The binder covered a long, largely nonpolar surface formed by two helices of an ESX-1 secretion-associated protein from Actinomycetota and the loop between them. It was a 73-residue minibinder that lay on this surface with two helices of its own. All structures were predicted, and every binding outcome was inferred from them without any measurement.

Target sequence: MWATDAVSVPTDGTVPGLGGYPHGDPEAIRAVAAQLRRIAGTLAGVPRPRLDGWESAAAVRTRAQLGSAADQAGRSDDDLRTCATSLDHAADALHADQQTWLAAERRMLDSGKVT

Starting binder: MSSYLELFRTLSSPFSGYRKKRKATRGSPGTSDYTVAILDKADKILTKPVDPLLKLARILEAEPAEEERKKAA

The two are predicted to dock like this:
């Protein structure tokens, strides 16, 4: 038989077979995912350098370095979007676990049985 | 020319917002190890392109291009 004193408070109790409440904020996780997608879009749009009318050896070198950084930014797009998708999935799983826990707690309280 | 300065400005704001949200979420009690690993991976990915872009943007901003070496005279 499993019983807890914190059943009246969802964040403190345990539910037999499920354990303690799965803490966390799915909406906060989704907000991070949204920001990652926004940043990914910005990085995908990094312009490739072009001549601005002046061409020195230093300008050529700086342009090459900027082009390399822009290419790296473009390659980060897929990885960042994959991270964002993984975060959304993590938020969905957390939300589902929280709902399952709350439903089980309600059933336990409604039944009046603690065994 | 100024498109790179606009890029820096456009990137800076959403990057700052992301870092705030990431820090809050990563430090929240009950955040899973899986979620933390994703957040840490994303931060490493962002650091790679952002550092060189910011460095180059500072060079382009500080360059007195039409006055090489100040005055050359």
């Amino acid at each position: 038989m499993w019983a807890t004193d914190a059943v009246s408070v969802p964040t403190d109790g345990t539910v037999p077979g499920l354990g303690g409440y799965p803490h966390g904020d799915p909406e906060a996780i989704r907000a991070v995912a949204a920001q990652l997608r926004r940043i990914a879009g910005t990085l995908a749009g990094v312009p490739r350098p072009r001549l601005d009318g002046w061409e020195s050896a230093a300008a050529v070198r700086t342009r090459a370095q900027l082009g390399s950084a822009a290419d790296q930014a473009g390659r980060s797009d897929d990885d960042l979007r994959t991270c964002a998708t993984s975060l959304d999935h993590a938020a969905d799983a957390l939300h589902a676990d929280q709902q399952t826990w709350l439903a089980a707690e309600r059933r336990m309280l409604d039944s009046g049985k603690v065994t | 020319m100024s498109s790179y300065l606009e890029l820096f400005r456009t990137l800076s704001s959403p990057f700052s917002g992301y870092r705030k949200k990431r820090k809050a979420t990563r430090g929240s009690p009950g955040t899973s190890d899986y979620t933390v690993a994703i957040l840490d991976k994303a931060d490493k990915i962002l650091t790679k392109p952002v550092d060189p872009l910011l460095k180059l943007a500072r060079i382009l901003e500080a360059e007195p291009a039409e006055e090489e070496r100040k005055k050359a005279a």

In the starting model, the binder's first helix ran from Y4, against target P47, P49 and L66, to Y18 and K21 near target V32 and Q35. Its second helix ran back from I38 and L39, against target L87, to L60 at target T62. Below, substitutions and unlabelled residues belong to the binder, and the running best was initially the starting design.

With P14D, Y34F and L39D, predicted binding weakened greatly relative to the running best. D14 gained hydrogen bonds to target Q35 and T42, and F34 stayed against target A90. However, where L39 had packed on target V32 and L87, aspartate hardly reached either. A carboxylate is costly to desolvate among nonpolar groups, which made L39D a plausible cause, although it was not tested alone.

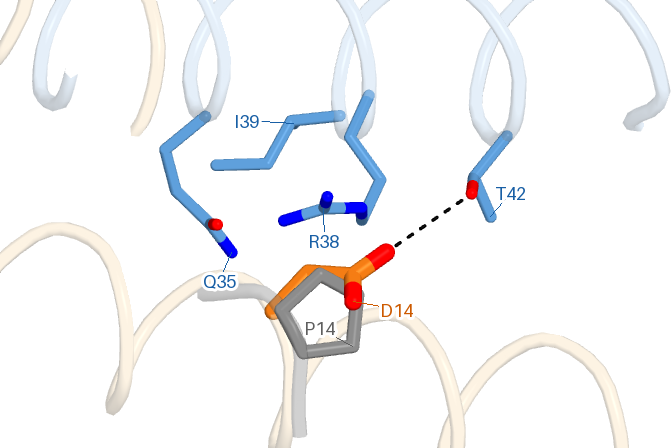
P14D beside target Q35, R38, I39 and T42, with the old side chain in gray, the new one in orange and target residues in blue. Only one of the repeated predictions is pictured each time, with dashes for its possible hydrogen bonds; the text counts only contacts that most of the models share.

Against the target, M1D, S2N, G17E and I38T made for an essentially unchanged binder in the prediction. Positions 1 and 2 remained off the interface, while E17 settled against target Q35. The smaller T38 kept target C83 and L87 but released S86, to which Y34 now hydrogen bonded. That exchange may have compensated for the shorter side chain. The variant was not retained.

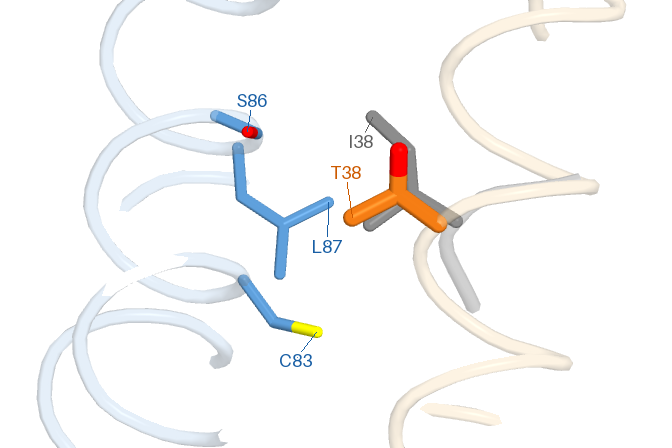
I38T with target C83, S86 and L87.

Bearing F15L, K21L and L39R, the binder was predicted to bind far less strongly. L15 made firmer contact with target I39, and L21 kept target A31 while trading Q35 for V32. R39 lost target V32 and only grazed L87. Charges of both signs had now accompanied large losses at position 39, suggesting that this site needed a nonpolar group.

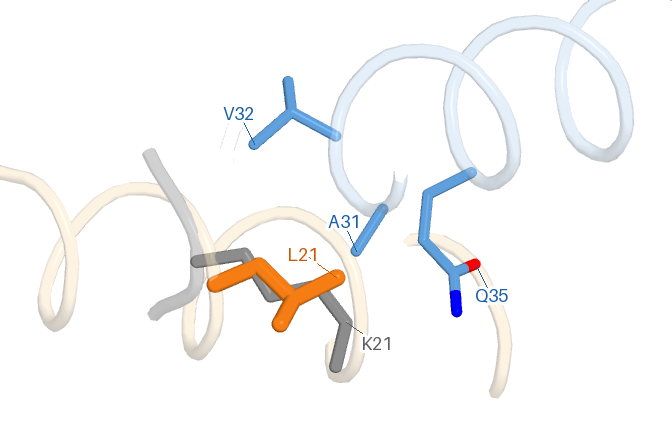
K21L with target A31, V32 and Q35.

Y4W, K21G and I38L, when placed in the running best, left predicted binding about where it was. Tryptophan gave up the tyrosine's hydrogen bond to the backbone of target P47 but added packing on target V46. G21 lost the lysine's contacts with target A31 and Q35, and L38 lost target C83. These contacts were apparently dispensable or offset, and the starting design remained in place.

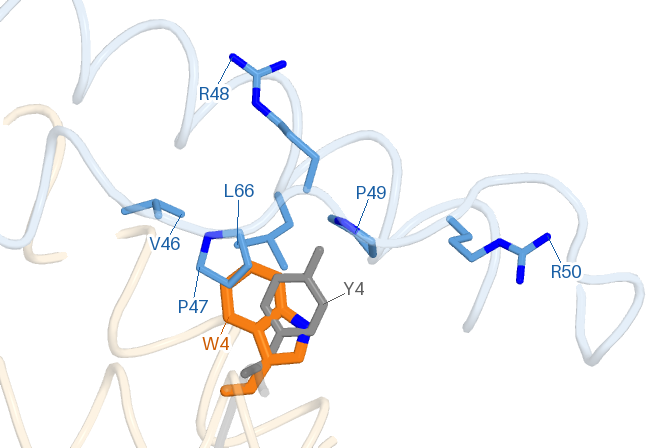
Y4W with target V46, P47, R48, P49, R50 and L66.

Checked in silico, L11Y, P29Y and P49Q looked like a downgrade. L11 had packed on target T42 and L43, whereas the larger tyrosine kept only T42, perhaps fitting the site less well. Y29, in the binder's loop, gained target A28 and V32, and Q49 moved from target Q72 and A73 to S76. T35 and I45 each lost a contact, so the disturbance extended beyond the substituted positions.

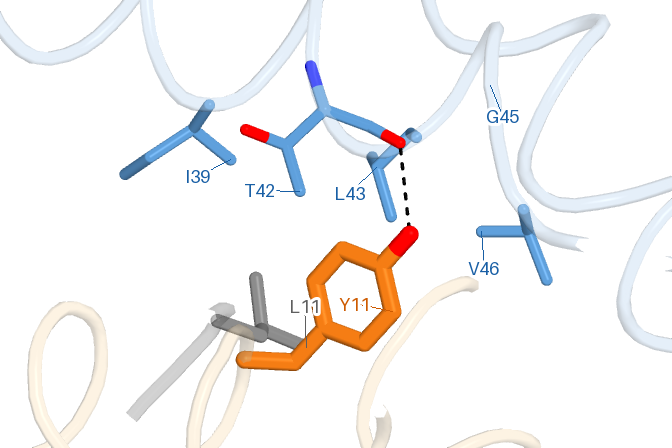
L11Y with target I39, T42, L43, G45 and V46.

The variant G30S, I38F, K41E, A42W was expected to weaken the complex severely. It could not be placed on the target with confidence, so its contacts were unknown. A42 had sat against target L36 and C83, where a methyl group needs little room. Tryptophan there, with phenylalanine one turn away, probably kept the helices from meeting closely.

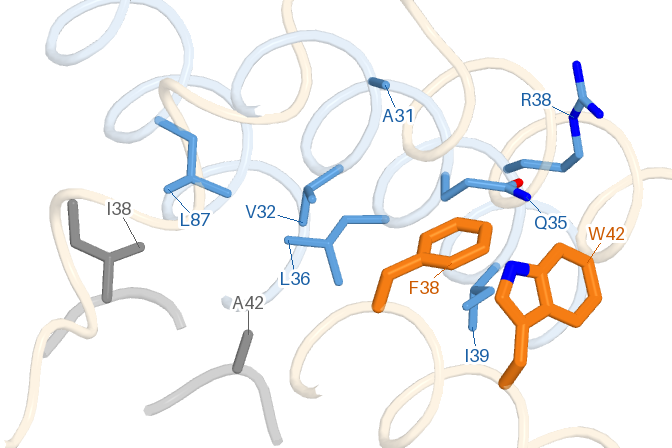
I38F and A42W laid onto the earlier design's pose, with target A31, V32, Q35, L36, R38, I39 and L87.

With Y18F, T25V, P52T and P64Q, predicted binding improved, and this variant became the running best. F18 kept the tyrosine's contacts with target V32, Q35, L36 and I39, while V25 packed on target A28, which threonine had only brushed. Both substitutions removed a hydroxyl from mostly nonpolar surroundings, which may have lowered the cost of burial.

T52 and Q64 had little or no target contact, but replacing prolines can restore backbone hydrogen bonds in a helix. Nearby, L53 gained target A70 and L60 gained target R63, although Y4 lost target P47. No single substitution could be credited.

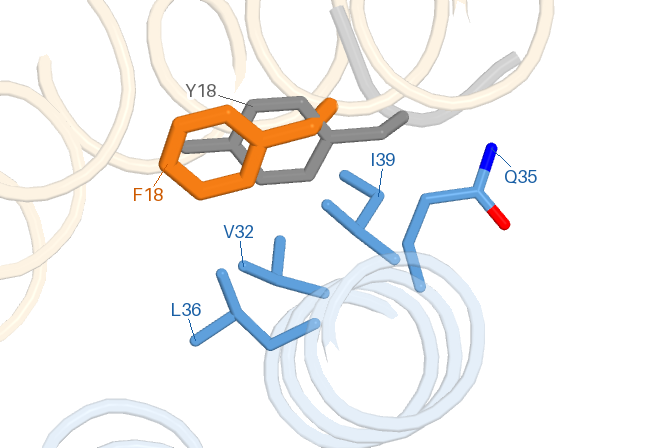
Y18F with target V32, Q35, L36 and I39.

Against the target, L39K, K41Y and L60M made for a far worse predicted binder, with no reliable binding mode. The replaced residues had contacted target V32 and L87, target C83, and target T62 and R63, respectively. Lysine again put a charge at position 39, the likeliest explanation given the aspartate and arginine variants.

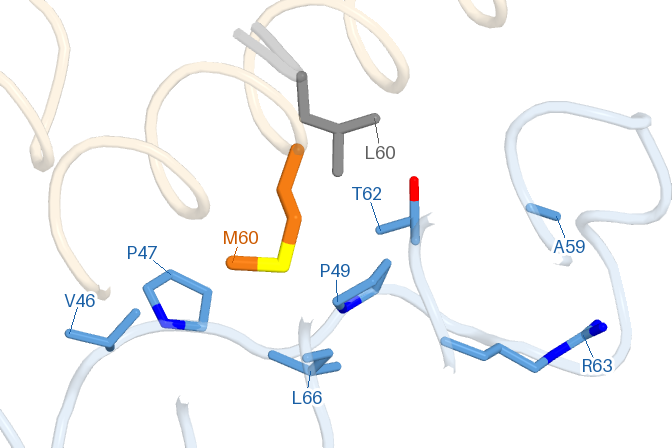
L60M with target V46, P47, P49, A59, T62, R63 and L66.

Bearing V25N, L39F, E67R and K71R, the binder was modelled as binding much less strongly. The polar N25 lost valine's packing on target A28, while F39 still reached target V32 and L87. R67 removed a like-charge approach to target E55, hydrogen bonded to the backbone of target G53 and packed on target W54. R71 made no steady contact. L60 and E63 lost target R63 and A59, respectively, but the contacts did not explain so large a decline.

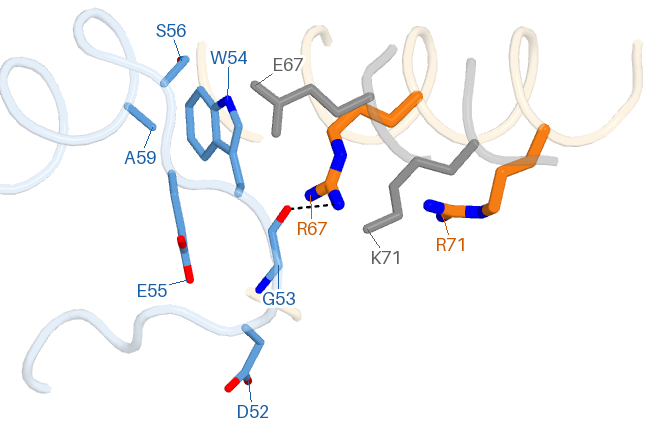
E67R and K71R with target D52, G53, W54, E55, S56 and A59.

P14G, L46I and L60V, when introduced into the running best, left modelled binding roughly as it was and were not retained. G14 kept a backbone hydrogen bond to target Q35 but lost the proline's packing on target I39. I46 matched leucine's contacts with target I39 and L80, and V60 held target T62 but not R63. Y4 recovered its hydrogen bond to target P47.

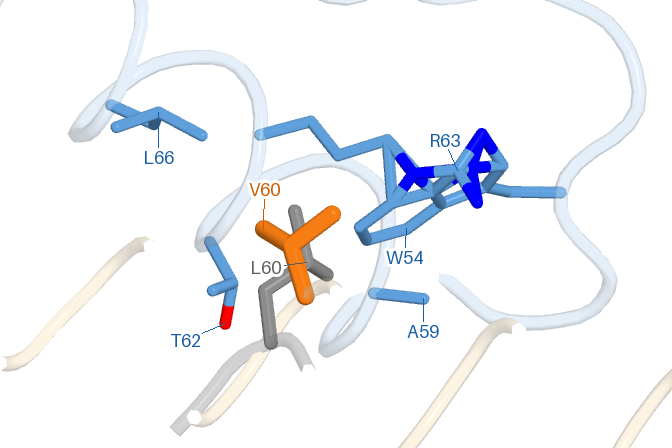
L60V with target W54, A59, T62, R63 and L66.

Checked in silico, L5R, P14G and L60V looked like an upgrade, and all three were carried forward into the running best. G14 again bonded to target Q35, and Y4 to target P47. V60 now packed on target T62, R63 and L66, while R5, like the leucine before it, had no steady target contact.

This variant differed from the preceding one only in having R5 and keeping L46. Either arginine suited an exposed position better than leucine, or the branching of I46 had cancelled a benefit from the shared substitutions. The comparison could not separate these possibilities.

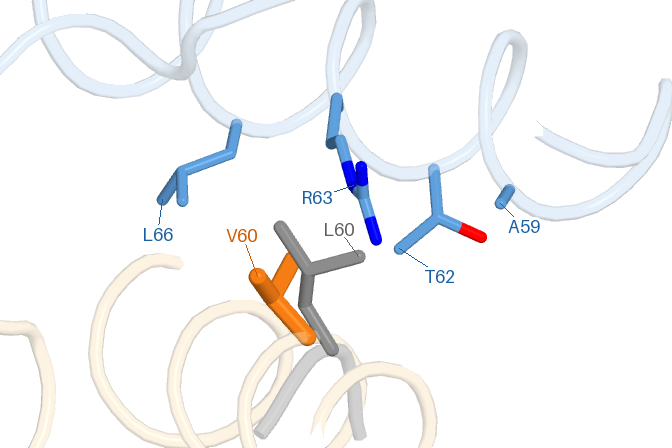
L60V with target A59, T62, R63 and L66.

The variant L11Y, F15Y, I45M, L56Q was expected to weaken the complex. Y11 left target T42 and L43 for I39, and Y15 remained peripheral. M45 added target C83 to the isoleucine's contacts with D79 and L80, while the polar Q56 kept target L66 but lost Q65. Both variants carrying Y11 had lost target L43, pointing to leucine as the better fit.

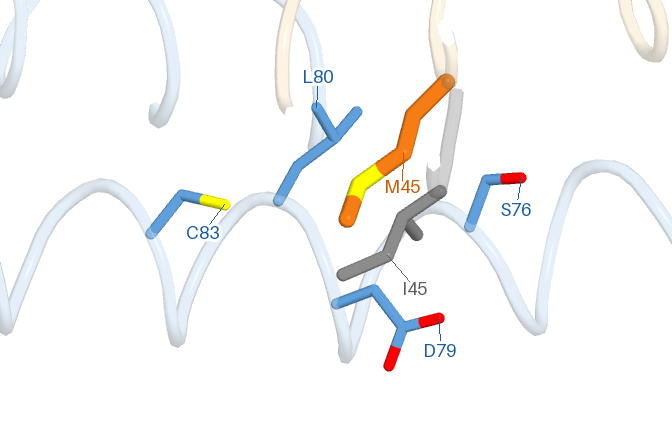
I45M with target S76, D79, L80 and C83.

With G14A, F18Y, I38Y and L53F, predicted binding weakened relative to the running best. A14 lost the backbone hydrogen bond to target Q35. Y18 and Y38 kept their predecessors' partners, but each brought a hydroxyl to a largely nonpolar site. F53 kept target A70 and exchanged A69 for V46 and L66, while L39 lost target V32. The added bulk may have unsettled the fit.

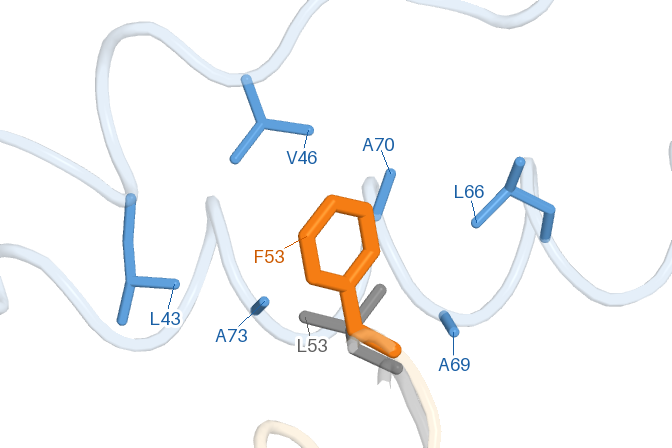
L53F with target L43, V46, L66, A69, A70 and A73.

Against the target, F18S, L39I and A42R made for a much poorer binder in the prediction, and no dependable pose emerged. Serine removed the ring that had spanned target V32, L36 and I39. Arginine put a long, charged chain where alanine had met target L36 and C83. Either could have disrupted this core, so the milder L39I could not be judged.

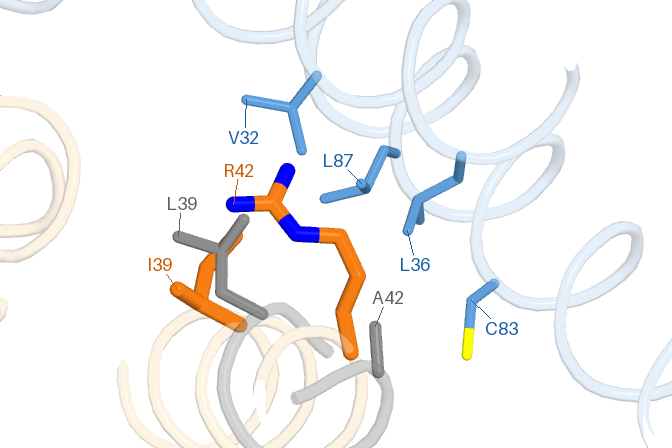
A42R and L39I laid onto the earlier design's pose, with target V32, L36, C83 and L87.

Bearing G14A, F15A, A42G and I45L, the binder was predicted to bind less strongly. A14 kept the bond to target Q35 this time, so losing it was not a general explanation for the alanine variants. A15 stayed marginal, and L45 retained target D79 and L80. G42 lost target L36 and only skimmed C83. Since glycine removes packing and destabilizes helices, position 42 appeared to need a side chain, though a small one.

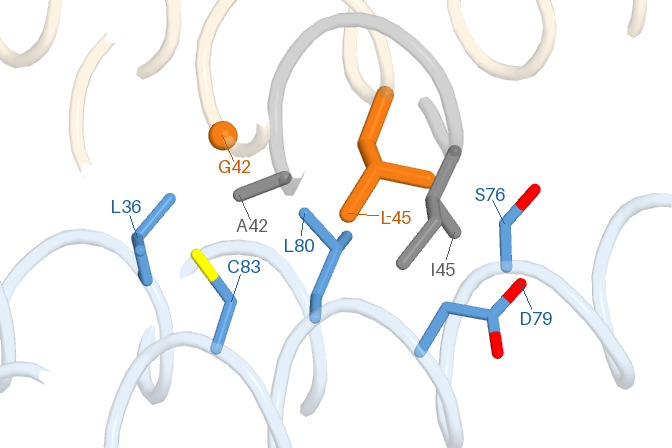
I45L and A42G with target L36, S76, D79, L80 and C83.

Y4Q, L7I, G30A and Y34A, when placed in the running best, produced no clear shift in predicted binding and were not kept. Q4 retained only its packing on target P47, and A34 lost target A90. In exchange, I7 added target G45, A30 met target P22 and H23, and F8 moved onto target V46 and L66. Neighboring residues thus seemed able to compensate for the two tyrosines.

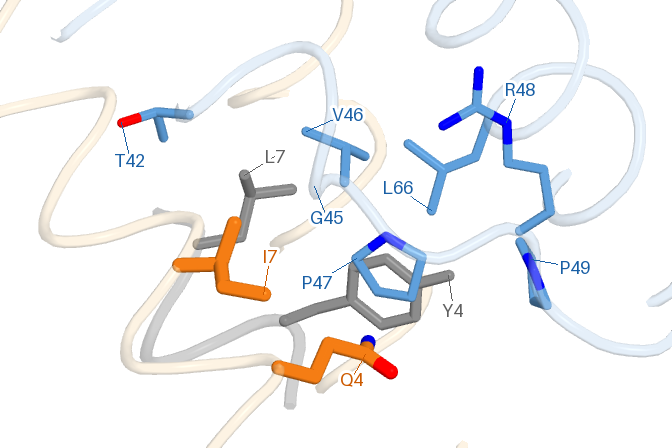
Y4Q and L7I with target T42, G45, V46, P47, R48, P49 and L66.

Checked in silico, Y4F, K21V, P29S and I38L looked like a major downgrade. F4 kept only target L66, V21 lost target A31, L38 lost target C83, and S29 remained peripheral. L53 and V60 also lost contacts. Yet I38L, and other substitutions at positions 4 and 21, had been tolerated in earlier variants, so these contacts did not account for the size of the loss.

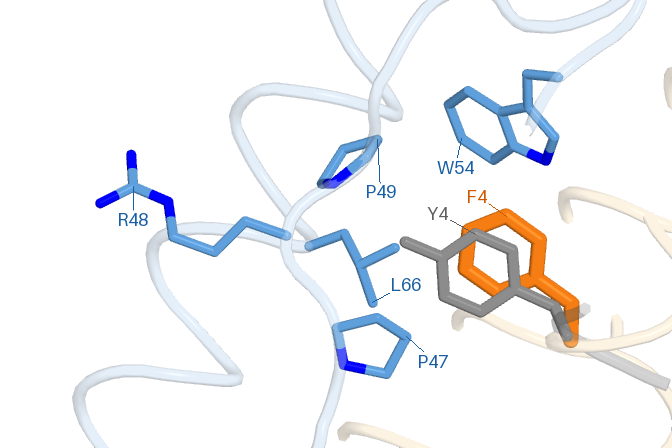
Y4F with target P47, R48, P49, W54 and L66.

The variant Y34H, I45M, P49V was expected to weaken the complex. H34 lost target A90, as alanine had without a net penalty. M45 kept target D79 and L80, and V49 moved from target A73 to L43. Farther along, L53 lost target A70 and V60 lost target R63, suggesting that the second helix had shifted slightly.

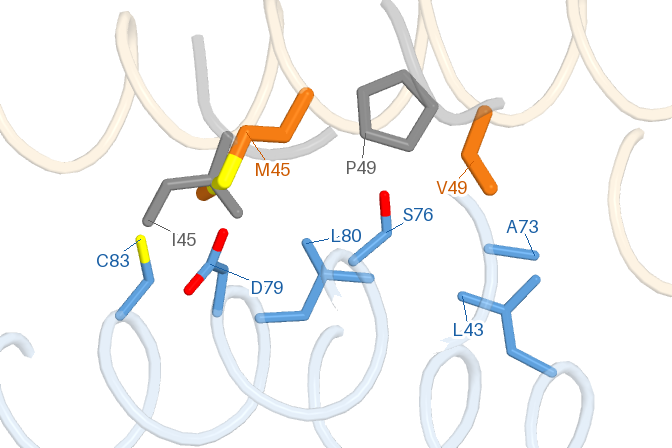
I45M and P49V with target L43, A73, S76, D79, L80 and C83, with the old binder laid onto the new pose.

With I38T, L39F and P49E, predicted binding was about level with the running best, which was kept. T38 again held target C83 and L87, and F39 preserved contact with target V32 and L87. E49 left target A73, packed on L43 and hydrogen bonded to Q72 and S76, while Y4 lost its bond to target P47. Phenylalanine could therefore be accommodated at position 39, and its earlier poor result probably depended on the accompanying substitutions.

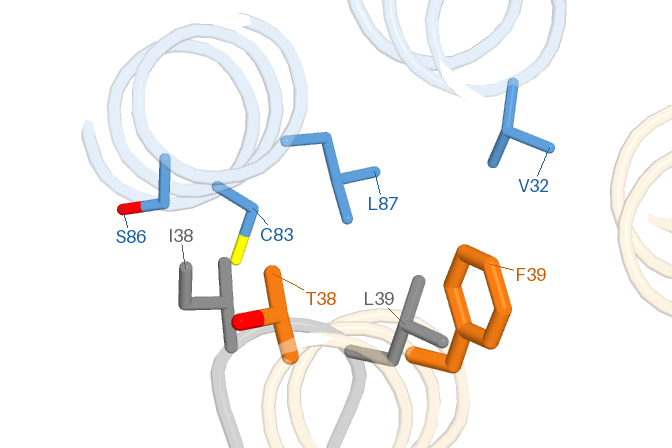
I38T and L39F with target V32, C83, S86 and L87.

The best design overall carried L5R, P14G, Y18F, T25V, P52T, L60V and P64Q. Its predicted binding was far better than that of the starting design, and its modelled interface was confident. Near its C-terminus, E63 hydrogen bonded to target T62 and E67 formed a salt bridge with target R63.

Final binder: MSSYRELFRTLSSGFSGFRKKRKAVRGSPGTSDYTVAILDKADKILTKPVDTLLKLARIVEAEQAEEERKKAA

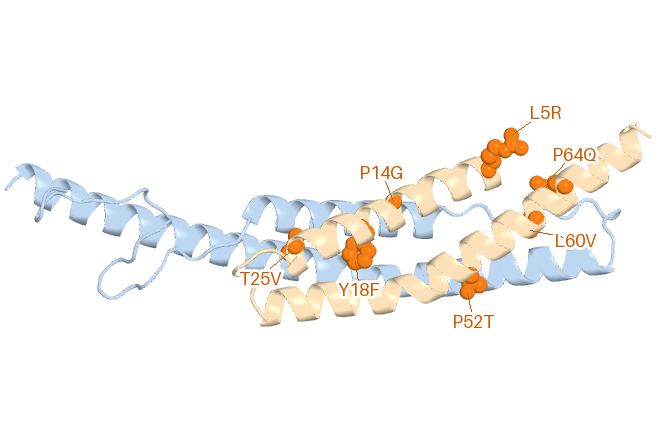
The whole final complex, with the target in pale blue, the binder in pale orange and side chains that differ from the start as orange spheres.

Because substitutions came in groups, preferences at single positions remained inferences. The predictions favored a nonpolar core over target V32, L36, I39, L80, C83 and L87. This comprised phenylalanine at binder position 18, an uncharged hydrophobic residue such as leucine at 39, alanine at 42, isoleucine at 45 and leucine at 46. Around it, they favored L11 on target T42 and L43, V25 on target A28, and L53, L56 and V60 along target T62 to A70. Glycine suited position 14, and the best design had no proline at 52 or 64.

Positions 4, 21, 34, 38 and 49 accepted some alternatives, and extra hydrogen bonds did not by themselves ensure better predicted binding. The predictions argued most strongly against charge at 39 and bulk at 42, and more tentatively against glycine at 42, tyrosine at 11, alanine at 14, methionine at 45 and polar side chains at 18 and 25.